# Fitting a helical minibinder to a Nostoc response regulator

This site poses a mixed chemical problem: a binder has to cover exposed hydrophobic side chains while accommodating the aspartates, glutamates and lysines around them. The target is a response regulator receiver protein from Nostoc, and the binder is a 93-residue minibinder.

Target sequence: MLKSSNDLHPNKDRKLLEEIPPKKLLSLKGLKVLAVDDNEDCLCIIAFVLEDYQAQIKRALSADEAIEAVVEWKPDILISDIAMPGKDGYSLIRSIRKKEILEGGFLPAVALTSYWCQDELDQAMDAGFQKLIRKPFEADELVAILIKLTQDT

Starting binder: SEIEKRLIREFLELIEEYMEKLRASNDAEDRARFLEEFTREYREIVKDDPNEALESYFNYLKHLFIVIDNSAEIAEKFQKAYDILKEKLERLQ

This is the structural model for those sequences.
Amino acid sequence: MLKSSNDLHPNKDRKLLEEIPPKKLLSLKGLKVLAVDDNEDCLCIIAFVLEDYQAQIKRALSADEAIEAVVEWKPDILISDIAMPGKDGYSLIRSIRKKEILEGGFLPAVALTSYWCQDELDQAMDAGFQKLIRKPFEADELVAILIKLTQDT
Amino acid sequence: SEIEKRLIREFLELIEEYMEKLRASNDAEDRARFLEEFTREYREIVKDDPNEALESYFNYLKHLFIVIDNSAEIAEKFQKAYDILKEKLERLQ
């Protein structure tokens, strides 16, 4: 890895590159992702990152918009903020899980949050999310989680 | 907010600076130096006013230096981020 001297030794560059997964292994081609957040900036960066990995993104600014998209667009996976005004991410995922009990199906779901405590993780899992990611997110972590949750065999 | 506009303007200038450097050199040692300099300069921009969305953009742009072994390709991604953030700045005004 490069030191503070701005010099980079070729051997360090080669080792670093060998430890990084190939870009091809992180493809989301064909995946339909519904992203839900009342903060448009968060939706923009999520879309920017995931579209670069060839995912199809639909954005929702509220839980109500997200529910409409689940019915109409039928995403493969949900990414939702928890702290949203009105109906929050817990209310959203609970509504989706209730619908799945009645109609079948299962929508994998990832929560994004600025909160950092164990209680938040427990609440997200109890509400029906499969993973919790901290904001600001790392792109490779988000992509890897989406792949893992949608490569169900 | 006026703080958010300033952060976006400064980040846009930083992105543009490193796009130009990346377009001018495909040398691996240069890319490693650019990564270190880009990271240091970003941290100065946000040190008193952290911003979650900008941090997510920064994290992704930083990661590109690790996974892409071609300066021009990295610069293309920098250009896309620049265009998105510039459009946002224009809407805030």

All structures and outcomes here are computed predictions, not laboratory measurements. Each substitution is made on the baseline, the best design so far.

## Round 1

Benchmarked against the baseline, the tyrosine 60 to histidine variant ranks about equally for predicted binding. Both rings, on the binder's third helix, touch the target's Phe48, Val49 and Ala139 and hydrogen bond to its Asp52. The binder shifts, and its Asn59 loses a hydrogen bond to the target's Phe137 backbone, but a smaller polar ring seems adequate. Tyr60 stays.

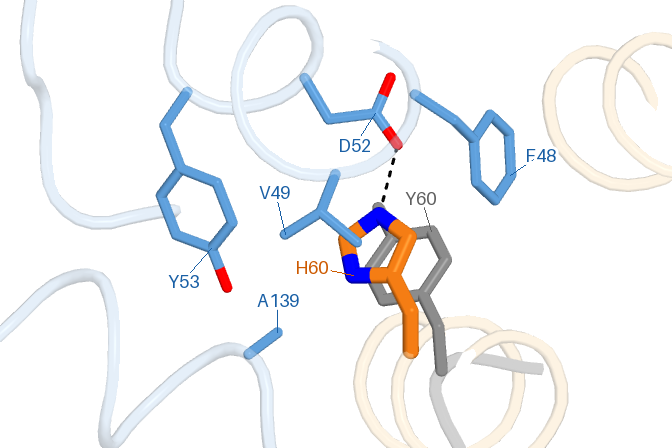
Tyrosine 60 to histidine near target Phe48, Val49, Asp52, Tyr53 and Ala139, with the old side chain gray, the new one orange and target residues blue. Here and below, any dashes link polar atoms that lie close in one sampled model; only those that persist from model to model count as bonds in the text.

## Round 2

With arginine 91 to lysine, the binder is predicted to bind about as before. On the fourth helix, arginine has no lasting target contact and lysine only grazes the target's Glu40, apparently too little to matter. The baseline stands.

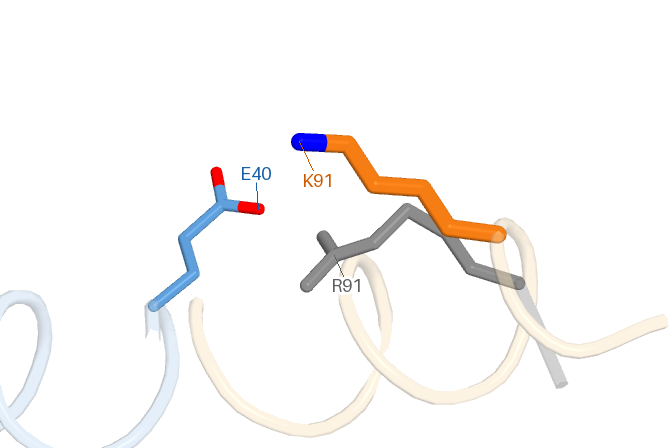
Arginine 91 to lysine, with target Glu40.

## Round 3

Arginine 33 to leucine roughly retains the baseline's predicted affinity. Neither side chain holds on to the target from this spot on the second helix, so the added hydrophobicity probably has nothing to cover. Arg33 remains.

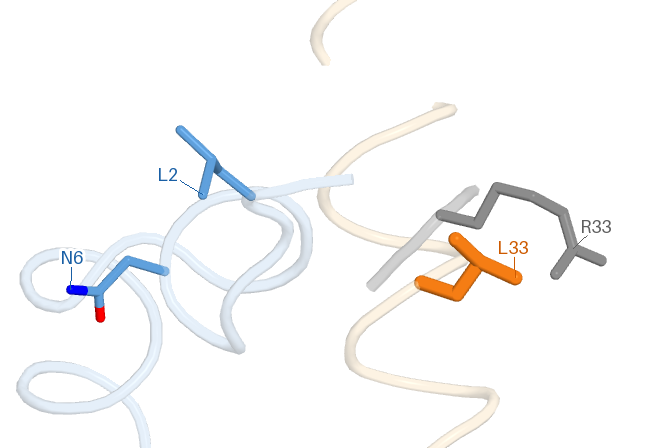
Arginine 33 to leucine, with target Leu2 and Asn6.

## Round 4

The computed binding call for glutamate 37 to glutamine is essentially no change. This removes a charge from the second helix, but neither residue engages the target consistently. It is not carried forward.

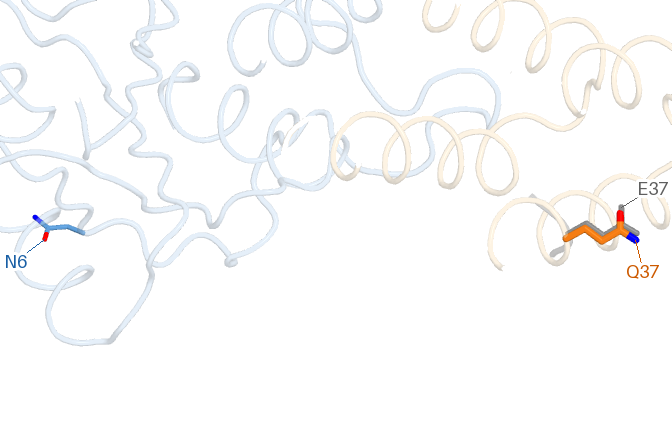
Glutamate 37 to glutamine, with target Asn6.

## Round 5

Relative to the baseline, isoleucine 68 to methionine gives a roughly equivalent binder in the model. This loop residue gives up a faint contact with the target's Lys23, and binder Ile66 leaves the target's Ile20. Both contacts look dispensable, and the baseline holds.

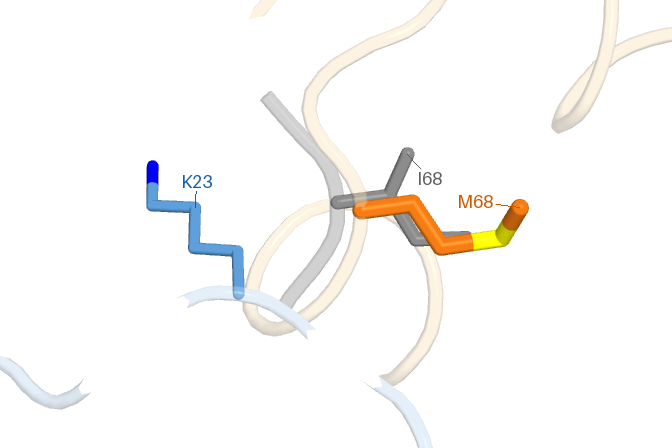
Isoleucine 68 to methionine, with target Lys23.

## Round 6

If you change arginine 91 to glutamine, predicted binding stays about level. Glutamine finds no steady partner either, and together with the lysine result this suggests that positive charge here contributes little. Arg91 stays.

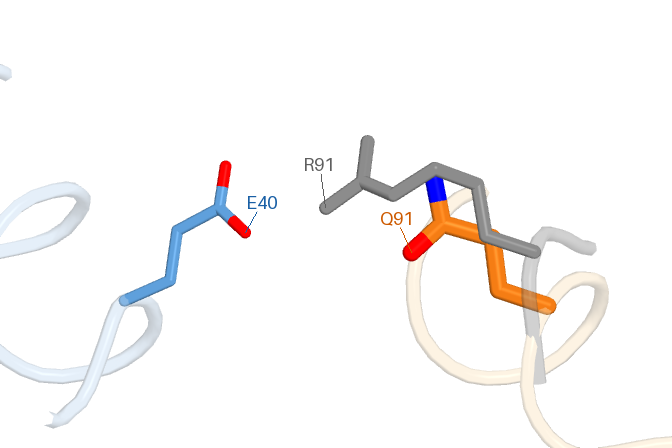
Arginine 91 to glutamine, with target Glu40.

## Round 7

The arginine 33 to tyrosine variant ranks about level with the baseline for predicted binding. The binder repositions, but the ring, like leucine earlier, gains no stable target contact. It is set aside.

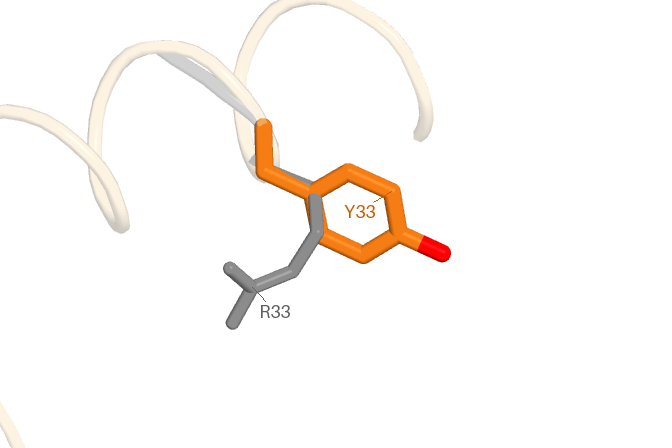
Arginine 33 to tyrosine, with the old binder overlaid on the new pose and no target residue near enough to draw.

## Round 8

With glutamate 36 to lysine, the binder is expected to bind much as before. Even a charge reversal on the second helix goes unnoticed, presumably because neither side chain keeps contact with the target. The starting design is still the baseline.

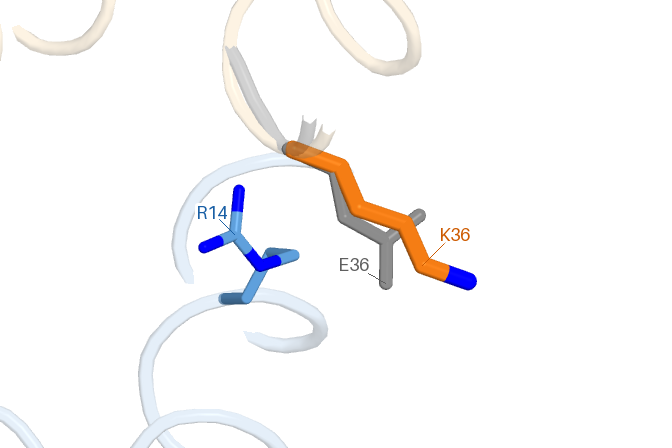
Glutamate 36 to lysine, with the old binder overlaid on the new pose and target Arg14 shown.

## Round 9

Tyrosine 57 to valine greatly diminishes predicted affinity. Tyrosine rests against the target's Ile45 and Phe48 from the third helix, whereas the valine variant cannot be placed reliably. Valine probably lacks the reach to cover this hydrophobic patch, and it also suits helices less well. Tyr57 stays.

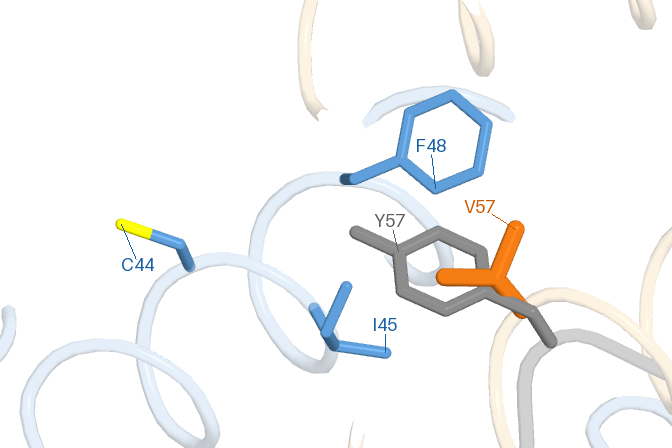
Tyrosine 57 to valine, with target Cys44, Ile45 and Phe48.

## Round 10

The computed binding call for glutamate 52 to glutamine is a large gain. This third-helix residue keeps its hydrogen bond to the target's Ser114 but loses contact with the target's Lys135. As the binder resettles, its Tyr57 gains a hydrogen bond to the target's Asp41, its Tyr60 reaches the target's Ile45, and its Glu4 no longer sits near that same Asp41.

A plausible reading is that the neutral amide preserves hydrogen bonding while allowing a better fit against a largely acidic surface. This variant becomes the baseline.

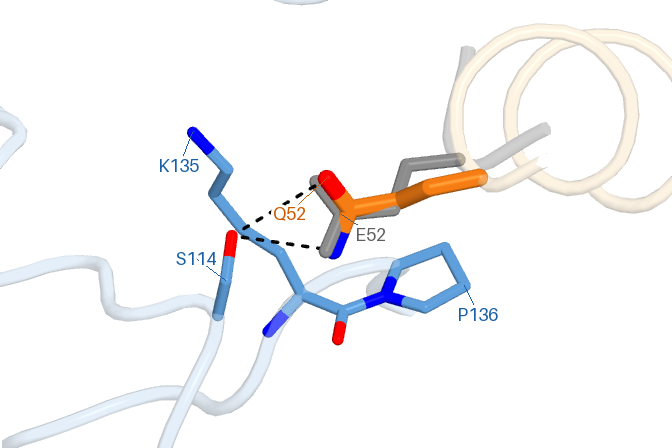
Glutamate 52 to glutamine, with target Ser114, Lys135 and Pro136.

## Round 11

Valine 67 to alanine makes a much poorer binder in the model. In the baseline, Val67, at the end of the third helix, forms a backbone-to-backbone hydrogen bond with the target's Lys23, which alanine merely touches. The binder moves, its Tyr57 loses the target's Asp41, and its Glu4 returns toward that like charge. Valine's bulk may help set the register of the whole helix, and it is retained.

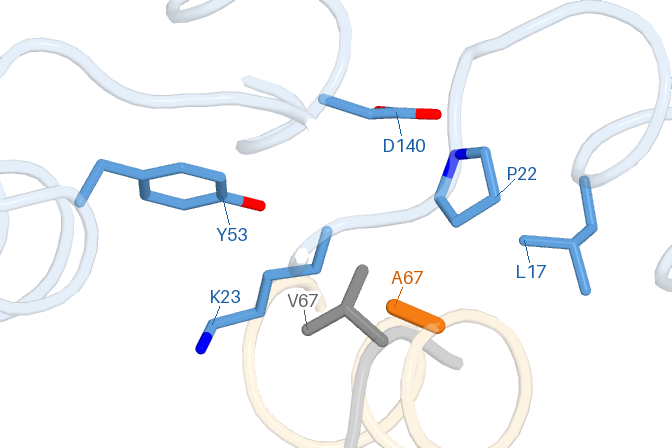
Valine 67 to alanine, with target Leu17, Pro22, Lys23, Tyr53 and Asp140.

## Round 12

If you change leucine 64 to phenylalanine, predicted binding drops sharply. Leucine, on the third helix, only brushes the target's Asp52, and phenylalanine yields no dependable placement. The ring may crowd the interface or the binder's own core, but the contacts cannot settle this. Leu64 stays.

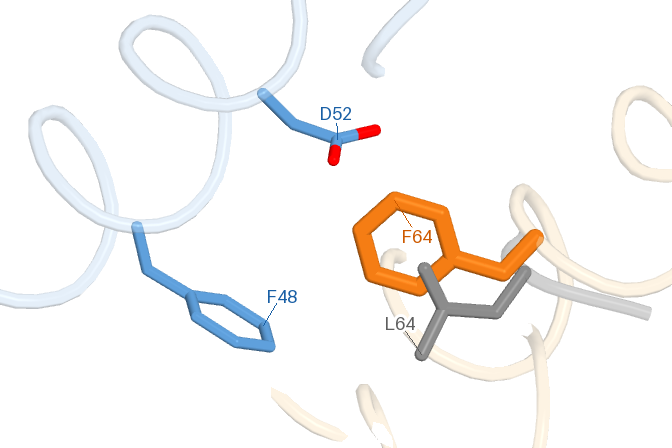
Leucine 64 to phenylalanine, with target Phe48 and Asp52.

## Round 13

Benchmarked against the baseline, the alanine 81 to valine variant ranks higher for predicted binding. From the fourth helix, alanine hardly reaches the target's Phe48, while valine sits against the ring. The extra methyl groups likely fill a small hydrophobic gap. Val81 joins Gln52 in the baseline.

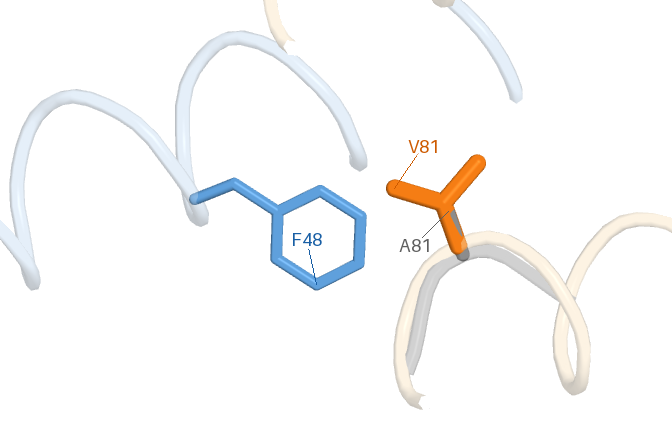
Alanine 81 to valine, with target Phe48.

## Round 14

With histidine 63 to tryptophan, the binder is predicted to bind far less readily. Histidine, on the third helix, hydrogen bonds to the target's Tyr53 and touches its Ala139 and Asp140. Tryptophan loses the hydrogen bond and the Asp140 contact, and leans on the target's Asp52, against which binder Tyr60 no longer packs. The indole seems too bulky for this polar niche, so His63 remains.

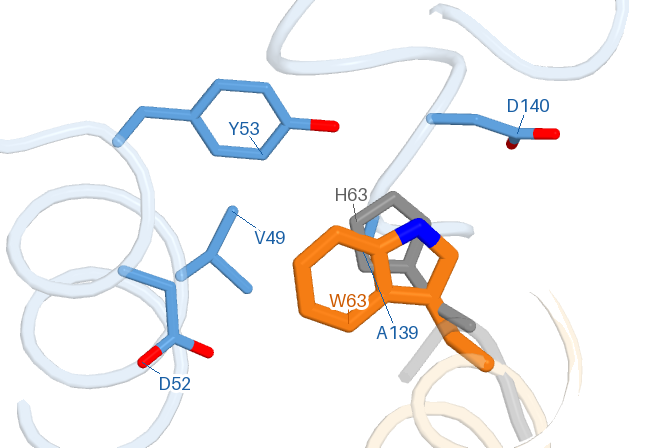
Histidine 63 to tryptophan, with target Val49, Asp52, Tyr53, Ala139 and Asp140.

## Round 15

Serine 56 to glycine improves predicted affinity over the baseline. Both residues only skim the target's Ile45 and Pro136, but binder Tyr57 regains the target's Phe48, while binder Tyr60 leaves Ile45. Glycine usually destabilizes helices, yet removing the side chain may let the third helix seat better here. Gly56 is carried forward.

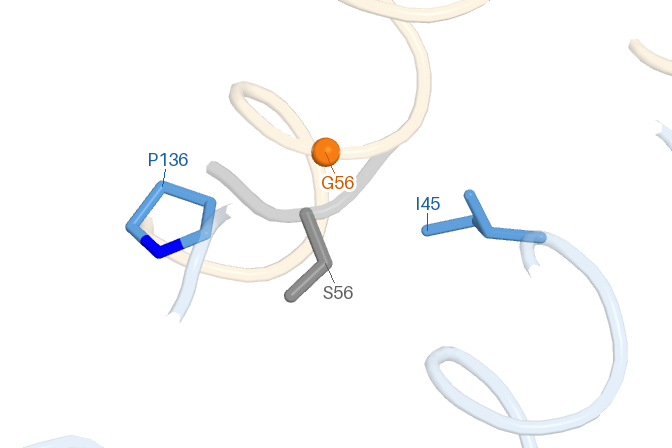
Serine 56 to glycine, with target Ile45 and Pro136.

## Round 16

The computed binding call for glutamate 55 to glutamine is essentially no change. Either side chain lies against the target's Pro136, a contact that needs no charge, although binder Tyr57 slips off the target's Phe48. The benefit of neutralizing binder position 52 thus appears specific to that spot. Glu55 stays.

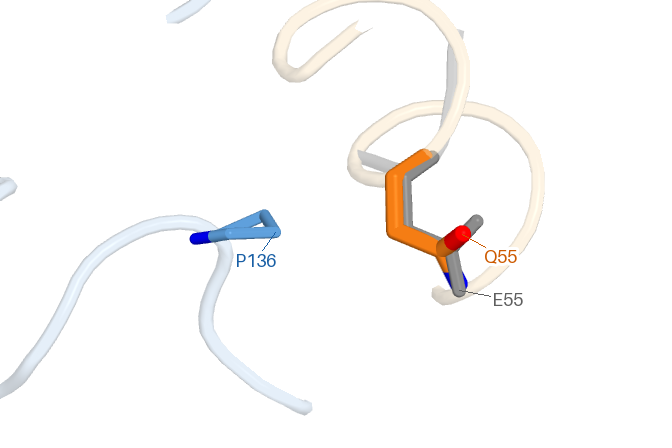
Glutamate 55 to glutamine, with target Pro136.

## What this target wants

The best design combines glutamate 52 to glutamine, alanine 81 to valine and serine 56 to glycine. It ranks far above the start for predicted binding, with a confidently modelled interface.

Final binder: SEIEKRLIREFLELIEEYMEKLRASNDAEDRARFLEEFTREYREIVKDDPNQALEGYFNYLKHLFIVIDNSAEIAEKFQKVYDILKEKLERLQ

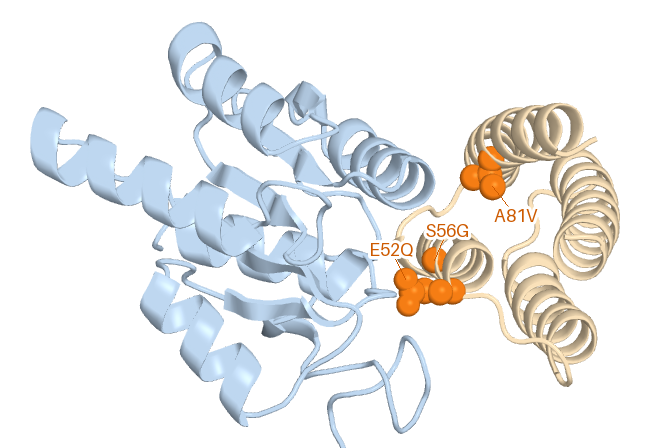
The final complex, with the target pale blue, the binder pale orange and side chains that differ from the start as orange spheres.

The predictions favor hydrophobic cover from the binder's third and fourth helices, centered on the target's Phe48. Binder Tyr57, Tyr60, Val81 and Ile84 all contribute, with tyrosine preferred over valine at 57, histidine tolerated at 60, and valine preferred over alanine at 81.

Around that patch, they favor a neutral amide at binder position 52 for the target's Ser114, a compact polar ring at 63 for its Tyr53, and glycine at 56. Binder Lys62, Lys77 and Lys88 form salt bridges with the target's Glu138, Asp52 and Asp41 respectively, and binder Asn59 hydrogen bonds to the target's Phe137 backbone, though none of these positions is tested directly.

The predictions argue against shrinking binder Tyr57 or Val67, putting larger aromatics at 63 or 64, and keeping glutamate at 52. The substitutions tried on the second helix and at 55, 68 and 91 make little computed difference.